User: What is the target, and where does the binder sit?

Advisor: It is a peptidase from a viral metagenome, possibly just one domain. The site combines helices and loops, with both acidic and hydrophobic side chains.

User: These are the starting sequences, numbered sequentially along each chain.

Target: MLLKPGIDFSRLSQDCRRSLPTVAAVYAEYGLQFVITSMNDRDHGAGSLHYSNDAYDVGLARRSALLPGFFDDHADNRIEWSLIEFEIYERIKKKIGPGFDVVRESDHIHIEFDPK

Antibody Fv: VH: QVQLQQSDAELVKPGASVKISCKASGYISRLNIFHWVKQKPEQGLEWIGYILFGVGSAKYNEKFKGKATLTADKSSSTAYMQLNSLTSEDSAVYFCKMESGQYWGQGTTLTVSS VL: DIVMTQSQKFMSTSLGNRVSVTCKASQNVYDFLAWFQQKPGQSPKTLIYSASKRYSGVPDRFTGSGSGTDFTLTINNVQSEDLAEYFCQQYSNLPFTFGGGTKLEIK

Modelled complex:
Amino acid sequence: MLLKPGIDFSRLSQDCRRSLPTVAAVYAEYGLQFVITSMNDRDHGAGSLHYSNDAYDVGLARRSALLPGFFDDHADNRIEWSLIEFEIYERIKKKIGPGFDVVRESDHIHIEFDPK
Amino acid sequence: QVQLQQSDAELVKPGASVKISCKASGYISRLNIFHWVKQKPEQGLEWIGYILFGVGSAKYNEKFKGKATLTADKSSSTAYMQLNSLTSEDSAVYFCKMESGQYWGQGTTLTVSS
Amino acid sequence: DIVMTQSQKFMSTSLGNRVSVTCKASQNVYDFLAWFQQKPGQSPKTLIYSASKRYSGVPDRFTGSGSGTDFTLTINNVQSEDLAEYFCQQYSNLPFTFGGGTKLEIK
């Protein structure tokens, strides 16, 4: 797991923090490390969840760092990155458990804890 | 460069199963995805599903669940599609493709005839 | 399922002309759209991915445009080898779906 500069990981809620191993495990199936690119530092339309630190954004797979022992496929135009990103999104949704919303956006995956 | 070579045309009876192969020559990344596409002469193209080569994860068009099974063999750089319980509606040309369709196999004609 | 509609099944043109093949999605597919060419008796070939990006080796007279729901493949300076059927495909959501195709005839 990597963090974009300026992100304070310690502010993330306990429920959201418990989801991070699931995200890490999914990315690792693809030989990738996930990057947290945002938490509550931007307008995501759900202002109350931002103030509780119950959301975080994960960078797209095409921009993720490789795990040791994998070669850099990011420059290889043979990889269908939108499909890999879709696979990662779907696996996170399936494995993350109830109470989480997982939203695929054009430049990141948004993850929030919003139990119904 | 990658070339995709599919197995030969099949003539089979209703109720049978077939397994179509798609062998890649050249380097294949574990992140590469193989798609399967059905084409009937008058009905255009239908996406059957894909398999993520290194992971072995498959996704299917719901229309083809139970009909098609996708597998991959990393040691031979080969993707497979098995079609079960064949009927005349399964008669078509089947293509494998890779890299958003930059590489297509030559097609495998399946004829299901009584 | 996302329905991809190519409203013209047949188009006819002359050498050197410009033609435009259209494709409409039933919902937003962003730029997750590809264009394919299939010449008679051959496998399909990808021309365009991400709505507007050409694959290597595709002549620059092929251009893709549009986003969201409305997409266009434009063929400038039509050549005799452009006799083919053209398909769009969305890959935004499962199941991935193709347009019905547009057959280009050259007089």
């Amino acid at each position: 797991m990597l963090l974009k500069p300026g992100i304070d990981f310690s502010r993330l809620s306990q429920d959201c923090r418990r989801s991070l191993p699931t995200v890490a495990a999914v990315y690792a199936e693809y030989g990738l490390q996930f990057v947290i690119t945002s938490m509550n530092d931007r307008d995501h339309g759900a202002g109350s969840l931002h103030y509780s630190n119950d959301a975080y954004d994960v960078g797209l797979a095409r921009r993720s760092a490789l795990l040791p022992g994998f070669f850099d496929d990011h420059a290889d135009n043979r990889i269908e990155w939108s499909l890999i990103e879709f696979e990662i999104y779907e696996r996170i949704k399936k494995k993350i458990g109830p109470g989480f919303d997982v939203v695929r956006e054009s430049d990141h995956i948004h993850i929030e804890f919003d139990p119904k | 460069q990658v070339q995709l070579q599919q197995s030969d045309a099949e003539l089979v009876k209703p109720g049978a199963s077939v397994k179509i192969s798609c062998k890649a020559s050249g380097y294949i990344s574990r992140l590469n995805i193989f798609h399967w596409v059905k084409q009937k002469p008058e009905q255009g193209l239908e996406w059957i599903g894909y398999i993520l080569f290194g992971v072995g994860s498959a996704k299917y068009n719901e229309k083809f669940k139970g009909k098609a099974t996708l597998t991959a063999d990393k040691s031979s750089s080969t993707a497979y599609m098995q079609l079960n319980s064949l009927t005349s509606e399964d008669s078509a040309v089947y293509f494998c493709k890779m890299e958003s369709g930059q590489y297509w196999g030559q097609g495998t004609t399946l004829t299901v005839s009584s | 399922d996302i329905v991809m509609t190519q409203s013209q099944k047949f188009m006819s043109t002359s050498l050197g002309n410009r033609v435009s093949v259209t494709c409409k999605a039933s919902q937003n597919v962003y730029d997750f759209l590809a264009w394919f060419q299939q010449k008679p008796g051959q496998s399909p070939k990808t021309l365009i991915y991400s709505a507007s990006k050409r694959y290597s080796g595709v002549p620059d007279r092929f251009t893709g445009s549009g986003s969201g729901t409305d997409f266009t493949l434009t063929i400038n300076n039509v050549q005799s080898e452009d006799l083919a059927e053209y398909f769009c495909q969305q890959y935004s959501n499962l199941p991935f779906t193709f347009g019905g195709g547009t057959k280009l005839e050259i007089k």

Advisor: All structures and binding outcomes here are computed, not measured. Each mutant is compared with the reference, the best design so far.

User: Heavy Ile33 rests against target Leu83. Does the binder attach better after Ile33Phe?

Advisor: Yes, it is predicted to, and this becomes the reference. The ring reaches target Glu80, Leu83, Ile84 and Glu87, probably covering more of the helix than isoleucine can. Heavy Lys59 also gains a salt bridge to target Glu87.

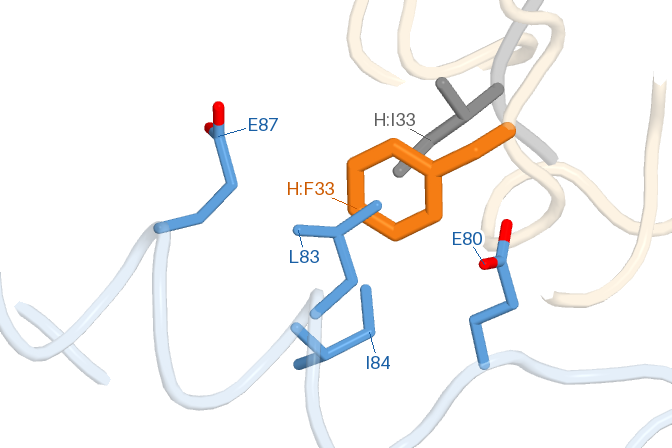
Heavy Ile33Phe beside target Glu80, Leu83, Ile84 and Glu87, with the old side chain gray, the new orange and the target blue. These views use one predicted model apiece and draw its polar contacts as dashes; the discussion ignores those that don't recur across predictions.

User: Heavy Glu99 grazes target Ile79 and Glu80. Would Glu99Arg be a step backward?

Advisor: No, the prediction is a standstill. The binder shifts and arginine forms a salt bridge with target Asp73, but complementary charge brings no clear benefit.

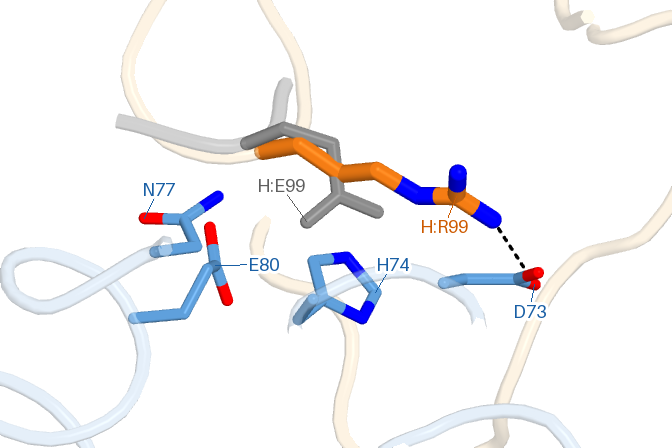
Heavy Glu99Arg with target Asp73, His74, Asn77 and Glu80.

User: Heavy Asn32 skims target Arg78. With heavy Asn32Asp + Glu99Arg, does binding go down?

Advisor: No, predicted binding stays level. In a shifted pose, Asp32 meets target Phe70 and Arg99 makes a backbone hydrogen bond with target Glu80. Neither forms a salt bridge.

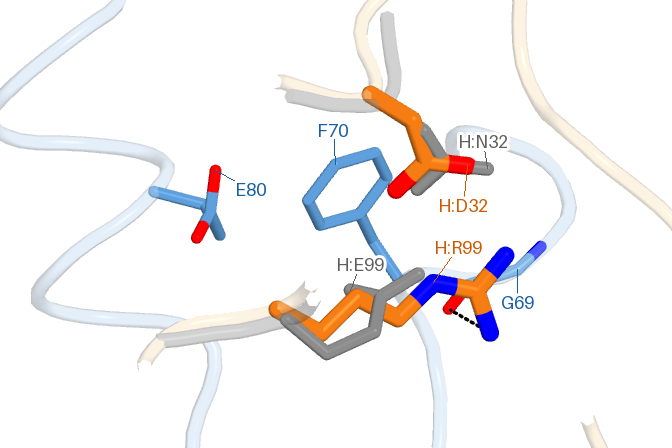
Heavy Asn32Asp + Glu99Arg with target Gly69, Phe70 and Glu80.

User: Light Tyr91 has a backbone hydrogen bond with target Arg104. Is Tyr91Asn an improvement or a regression?

Advisor: Neither; it is modelled on par. The bond persists, presumably because it does not need the ring.

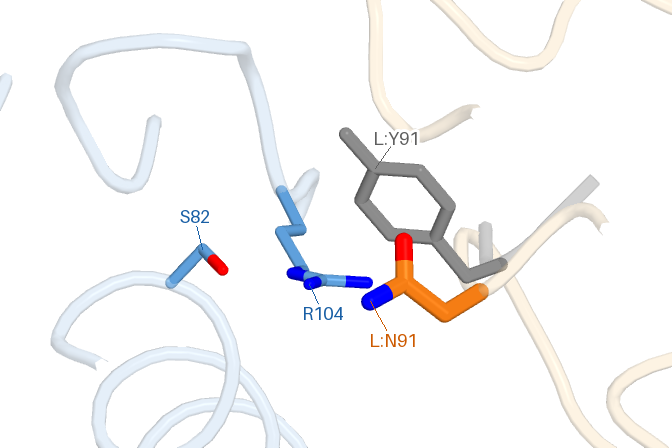
Light Tyr91Asn with target Ser82 and Arg104.

User: Heavy Leu31 lies against target Ile79 and Ile84, and heavy Ser100 brushes target Glu80. Is binding better with Leu31Met + Ser100His?

Advisor: No, it is expected to be about the same. Methionine keeps both hydrophobic contacts, and histidine leans on Glu80 without evident gain.

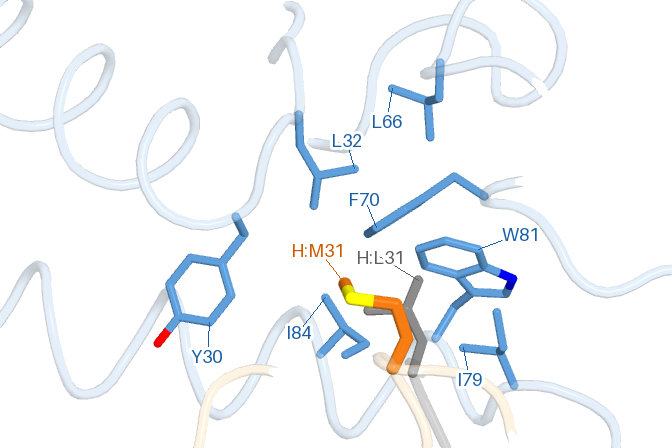
Heavy Leu31Met amid target Tyr30, Phe70, Ile79, Trp81 and Ile84.

User: Heavy Tyr50 presses against target Glu87 and hydrogen-bonds to it. After Tyr50Gly, is binding more or less avid?

Advisor: Less avid, by prediction, so the tyrosine stays. Glycine makes no lasting contact, the binder shifts, and heavy Leu52 loses target Ile84 and Glu87. The tyrosine probably helps anchor the binder on this helix.

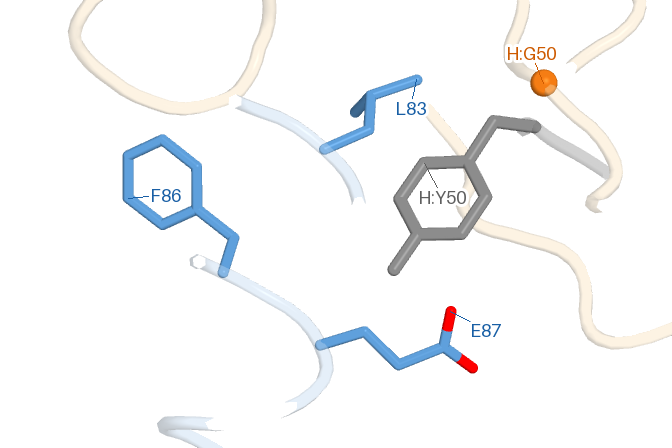
Heavy Tyr50Gly with target Leu83, Phe86 and Glu87.

User: Heavy Ser29 grazes target Asp72 and Ile79, heavy Glu99 still skims Ile79 and Glu80, and light Lys53 has no stable contact. Does the binder attach better after heavy Ser29Tyr + heavy Glu99Arg + light Lys53Asn?

Advisor: Yes, in the prediction, and all three enter the reference. The pose changes: Tyr29 lies across target Gly69, Phe70 and Phe71, Arg99 meets target Glu80, and Asn53 stays uninvolved. The added aromatic surface is a plausible cause, but this mutant cannot separate the replacements.

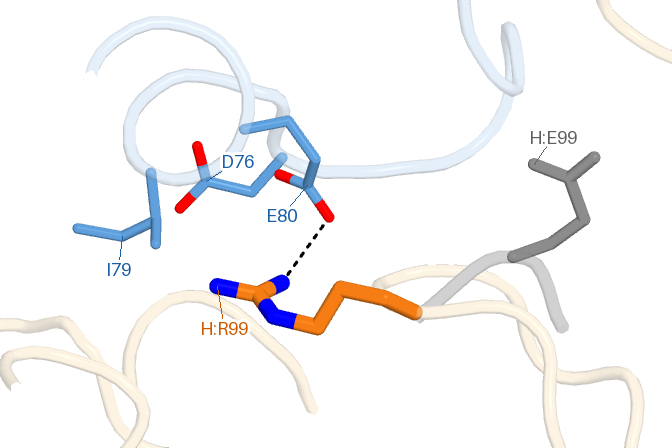
Heavy Glu99Arg with target Asp76, Ile79 and Glu80.

User: Heavy Gly101 has no lasting target contact. Would Gly101Val be a step backward?

Advisor: No, a predicted step forward, and it is kept. Valine makes no lasting contact either, but the binder resettles: heavy Arg30 hydrogen-bonds to the backbone of target Glu29, and light Tyr91 meets target Asp76. The effect seems indirect, perhaps through a stiffer loop.

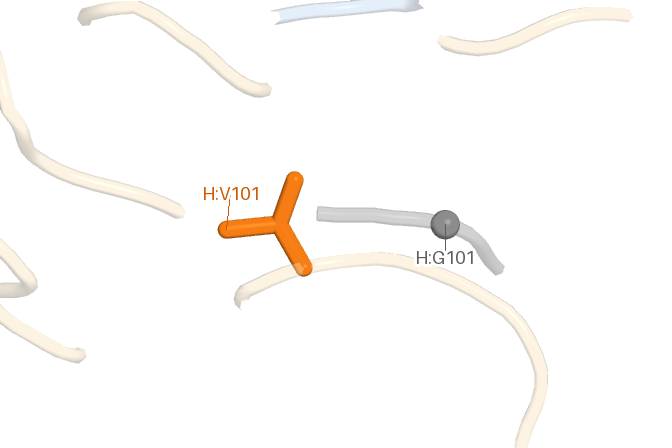
Heavy Gly101Val, with no target residue near enough to draw.

User: Heavy Asn32 now lacks a steady partner, while heavy Ser100 hydrogen-bonds with target Glu80. After Asn32Asp + Ser100Asn, does binding go down?

Advisor: No, computed binding goes up, and both join the reference. Asp32 hydrogen-bonds to target His74, Asn100 lies against Glu80 and keeps a backbone bond, and heavy Gln102 gains target His74 and Ala75. A closer polar fit to this loop may be responsible, though neither replacement is tested alone.

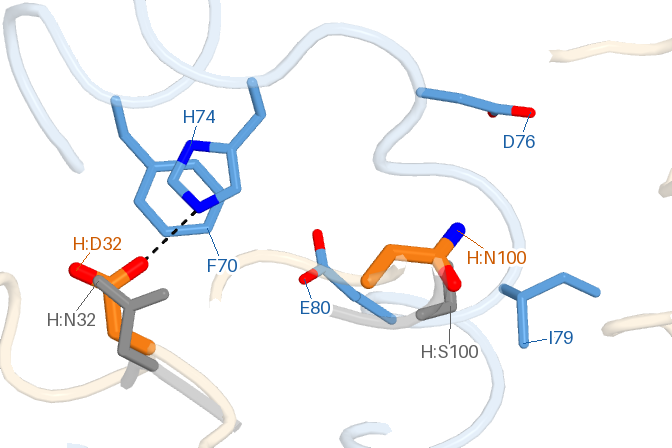
Heavy Asn32Asp + Ser100Asn with target Phe70, His74, Asp76, Ile79 and Glu80.

User: Light Tyr91 now touches target Asp76 and Ile79, hydrogen-bonding to the aspartate. Is Tyr91Arg an improvement or a regression?

Advisor: Neither, as modelled. Arginine only brushes Ile79 and does not pair with Asp76. The contacts do not explain why this costs nothing.

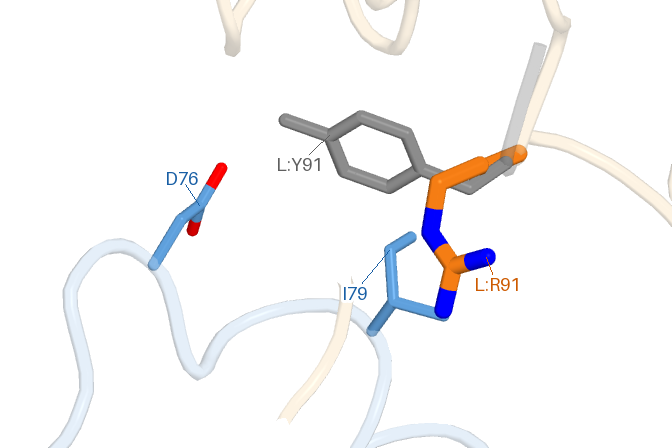
Light Tyr91Arg with target Asp76 and Ile79.

User: Light Ser92 skims target Ile79. Is binding better with Ser92Gly?

Advisor: No, the prediction is about the same. Glycine skims it too, suggesting the serine adds little, although light Tyr91 loses its hold on Ile79.

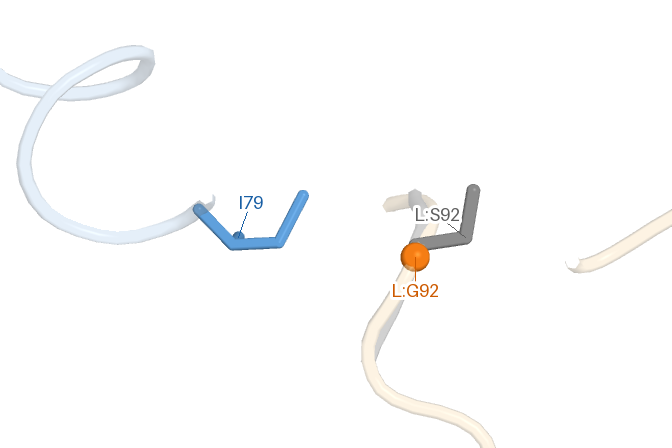
Light Ser92Gly beside target Ile79.

User: Heavy Arg99 rests on target His74, and light Asp31 forms a salt bridge with target Arg78. After heavy Arg99Ser + light Asp31Leu, is binding more or less avid?

Advisor: Far less avid, by prediction, so the reference stands. Leu31 loses the salt bridge, Ser99 touches target Glu80 instead, and heavy Gln102 lets go of target His74 and Ala75. The lost charge pair, the looser grip on the loop, or both could be responsible.

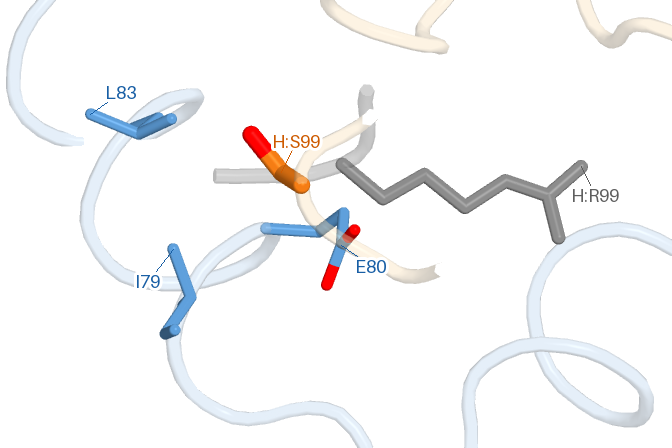
Heavy Arg99Ser with target Ile79, Glu80 and Leu83.

User: Heavy Tyr29 covers target Gly69, Phe70, Asp73 and His74, hydrogen-bonding to Asp73 and the backbone of the first two. Does the binder attach better after Tyr29Phe?

Advisor: No, it is expected to attach about as before. The ring still covers Gly69 and Phe70, while heavy Arg99 and Tyr103 take up Asp73, possibly compensating for the missing hydroxyl.

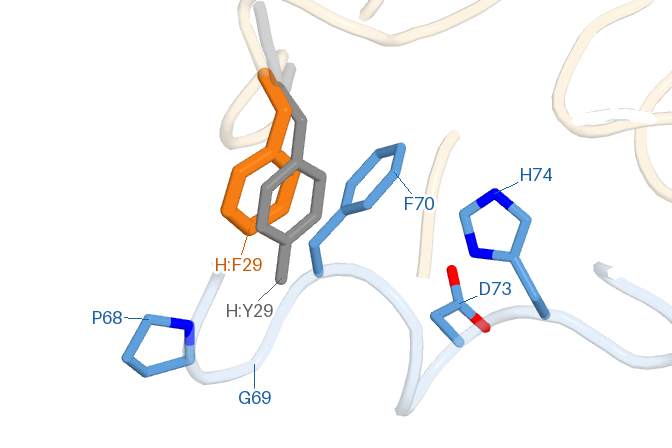
Heavy Tyr29Phe with target Pro68, Gly69, Phe70, Asp73 and His74.

User: Heavy Phe33 sits against target Glu80, Leu83 and Ile84, and heavy Arg99 against His74. Would Phe33Leu + Arg99Gly be a step backward?

Advisor: Yes, predicted binding worsens, and neither is kept. Leucine only grazes Leu83 and Ile84, glycine leaves His74, and heavy Gln102 loses its bond to the target Ala75 backbone. Both smaller residues probably leave gaps, but their shares are unknown.

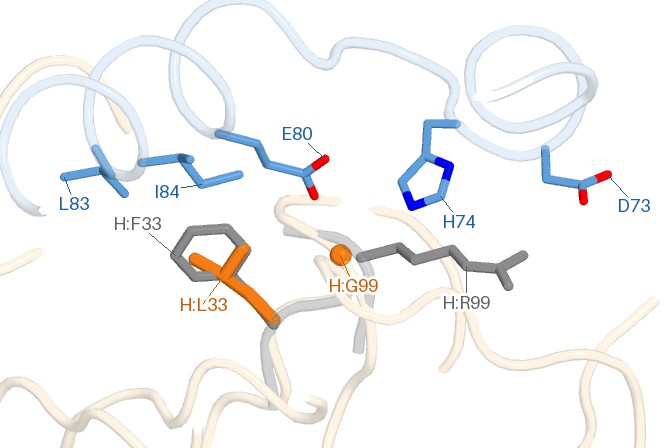
Heavy Phe33Leu + Arg99Gly with target Asp73, His74, Glu80, Leu83 and Ile84.

User: Light Tyr49, in the framework, lies against target Ala75 and Asp76. After Tyr49Phe, does binding go down?

Advisor: No, it stays level in the model. Both contacts remain, so the hydroxyl looks dispensable.

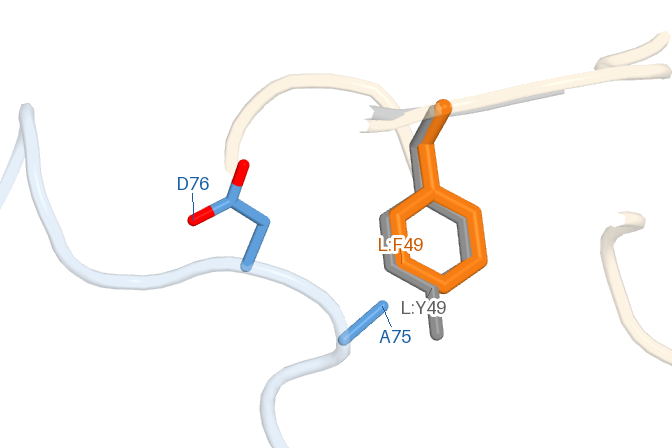
Light Tyr49Phe with target Ala75 and Asp76.

User: Which design is best overall?

Advisor: The one carrying heavy Ser29Tyr + Asn32Asp + Ile33Phe + Glu99Arg + Ser100Asn + Gly101Val and light Lys53Asn. It is predicted to bind far better than the start, with moderate confidence in the interface.

Its sequence: VH: QVQLQQSDAELVKPGASVKISCKASGYIYRLDFFHWVKQKPEQGLEWIGYILFGVGSAKYNEKFKGKATLTADKSSSTAYMQLNSLTSEDSAVYFCKMRNVQYWGQGTTLTVSS VL: DIVMTQSQKFMSTSLGNRVSVTCKASQNVYDFLAWFQQKPGQSPKTLIYSASNRYSGVPDRFTGSGSGTDFTLTINNVQSEDLAEYFCQQYSNLPFTFGGGTKLEIK

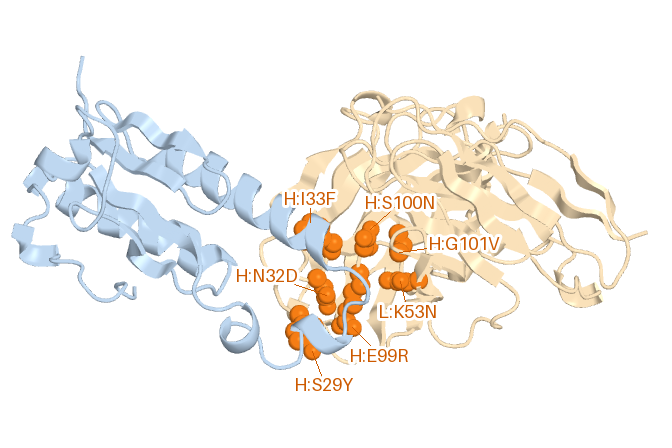
The final complex, with the target pale blue, the binder pale orange and changed side chains as orange spheres.

User: What does this target want from a binder?

Advisor: The predictions favor aromatic residues against the target helix spanning Glu80 to Glu87: phenylalanine at heavy 33 and tyrosine at heavy 50. Either ring serves at heavy 29, over target Gly69 and Phe70, with hydrophobic heavy Leu31 nearby. Valine beats glycine at heavy 101, apparently indirectly.

Around target His74 to Glu80, they favor polar partners: heavy Asp32, Arg99 and Asn100, and light Asp31 opposite target Arg78, though these are supported only in combinations. Light 49, 91 and 92 tolerate the replacements tried.

Avoid stripping heavy Tyr50, or shrinking heavy Arg99 along with either shrinking heavy Phe33 or removing light Asp31's charge. A new salt bridge alone does not guarantee better predicted binding.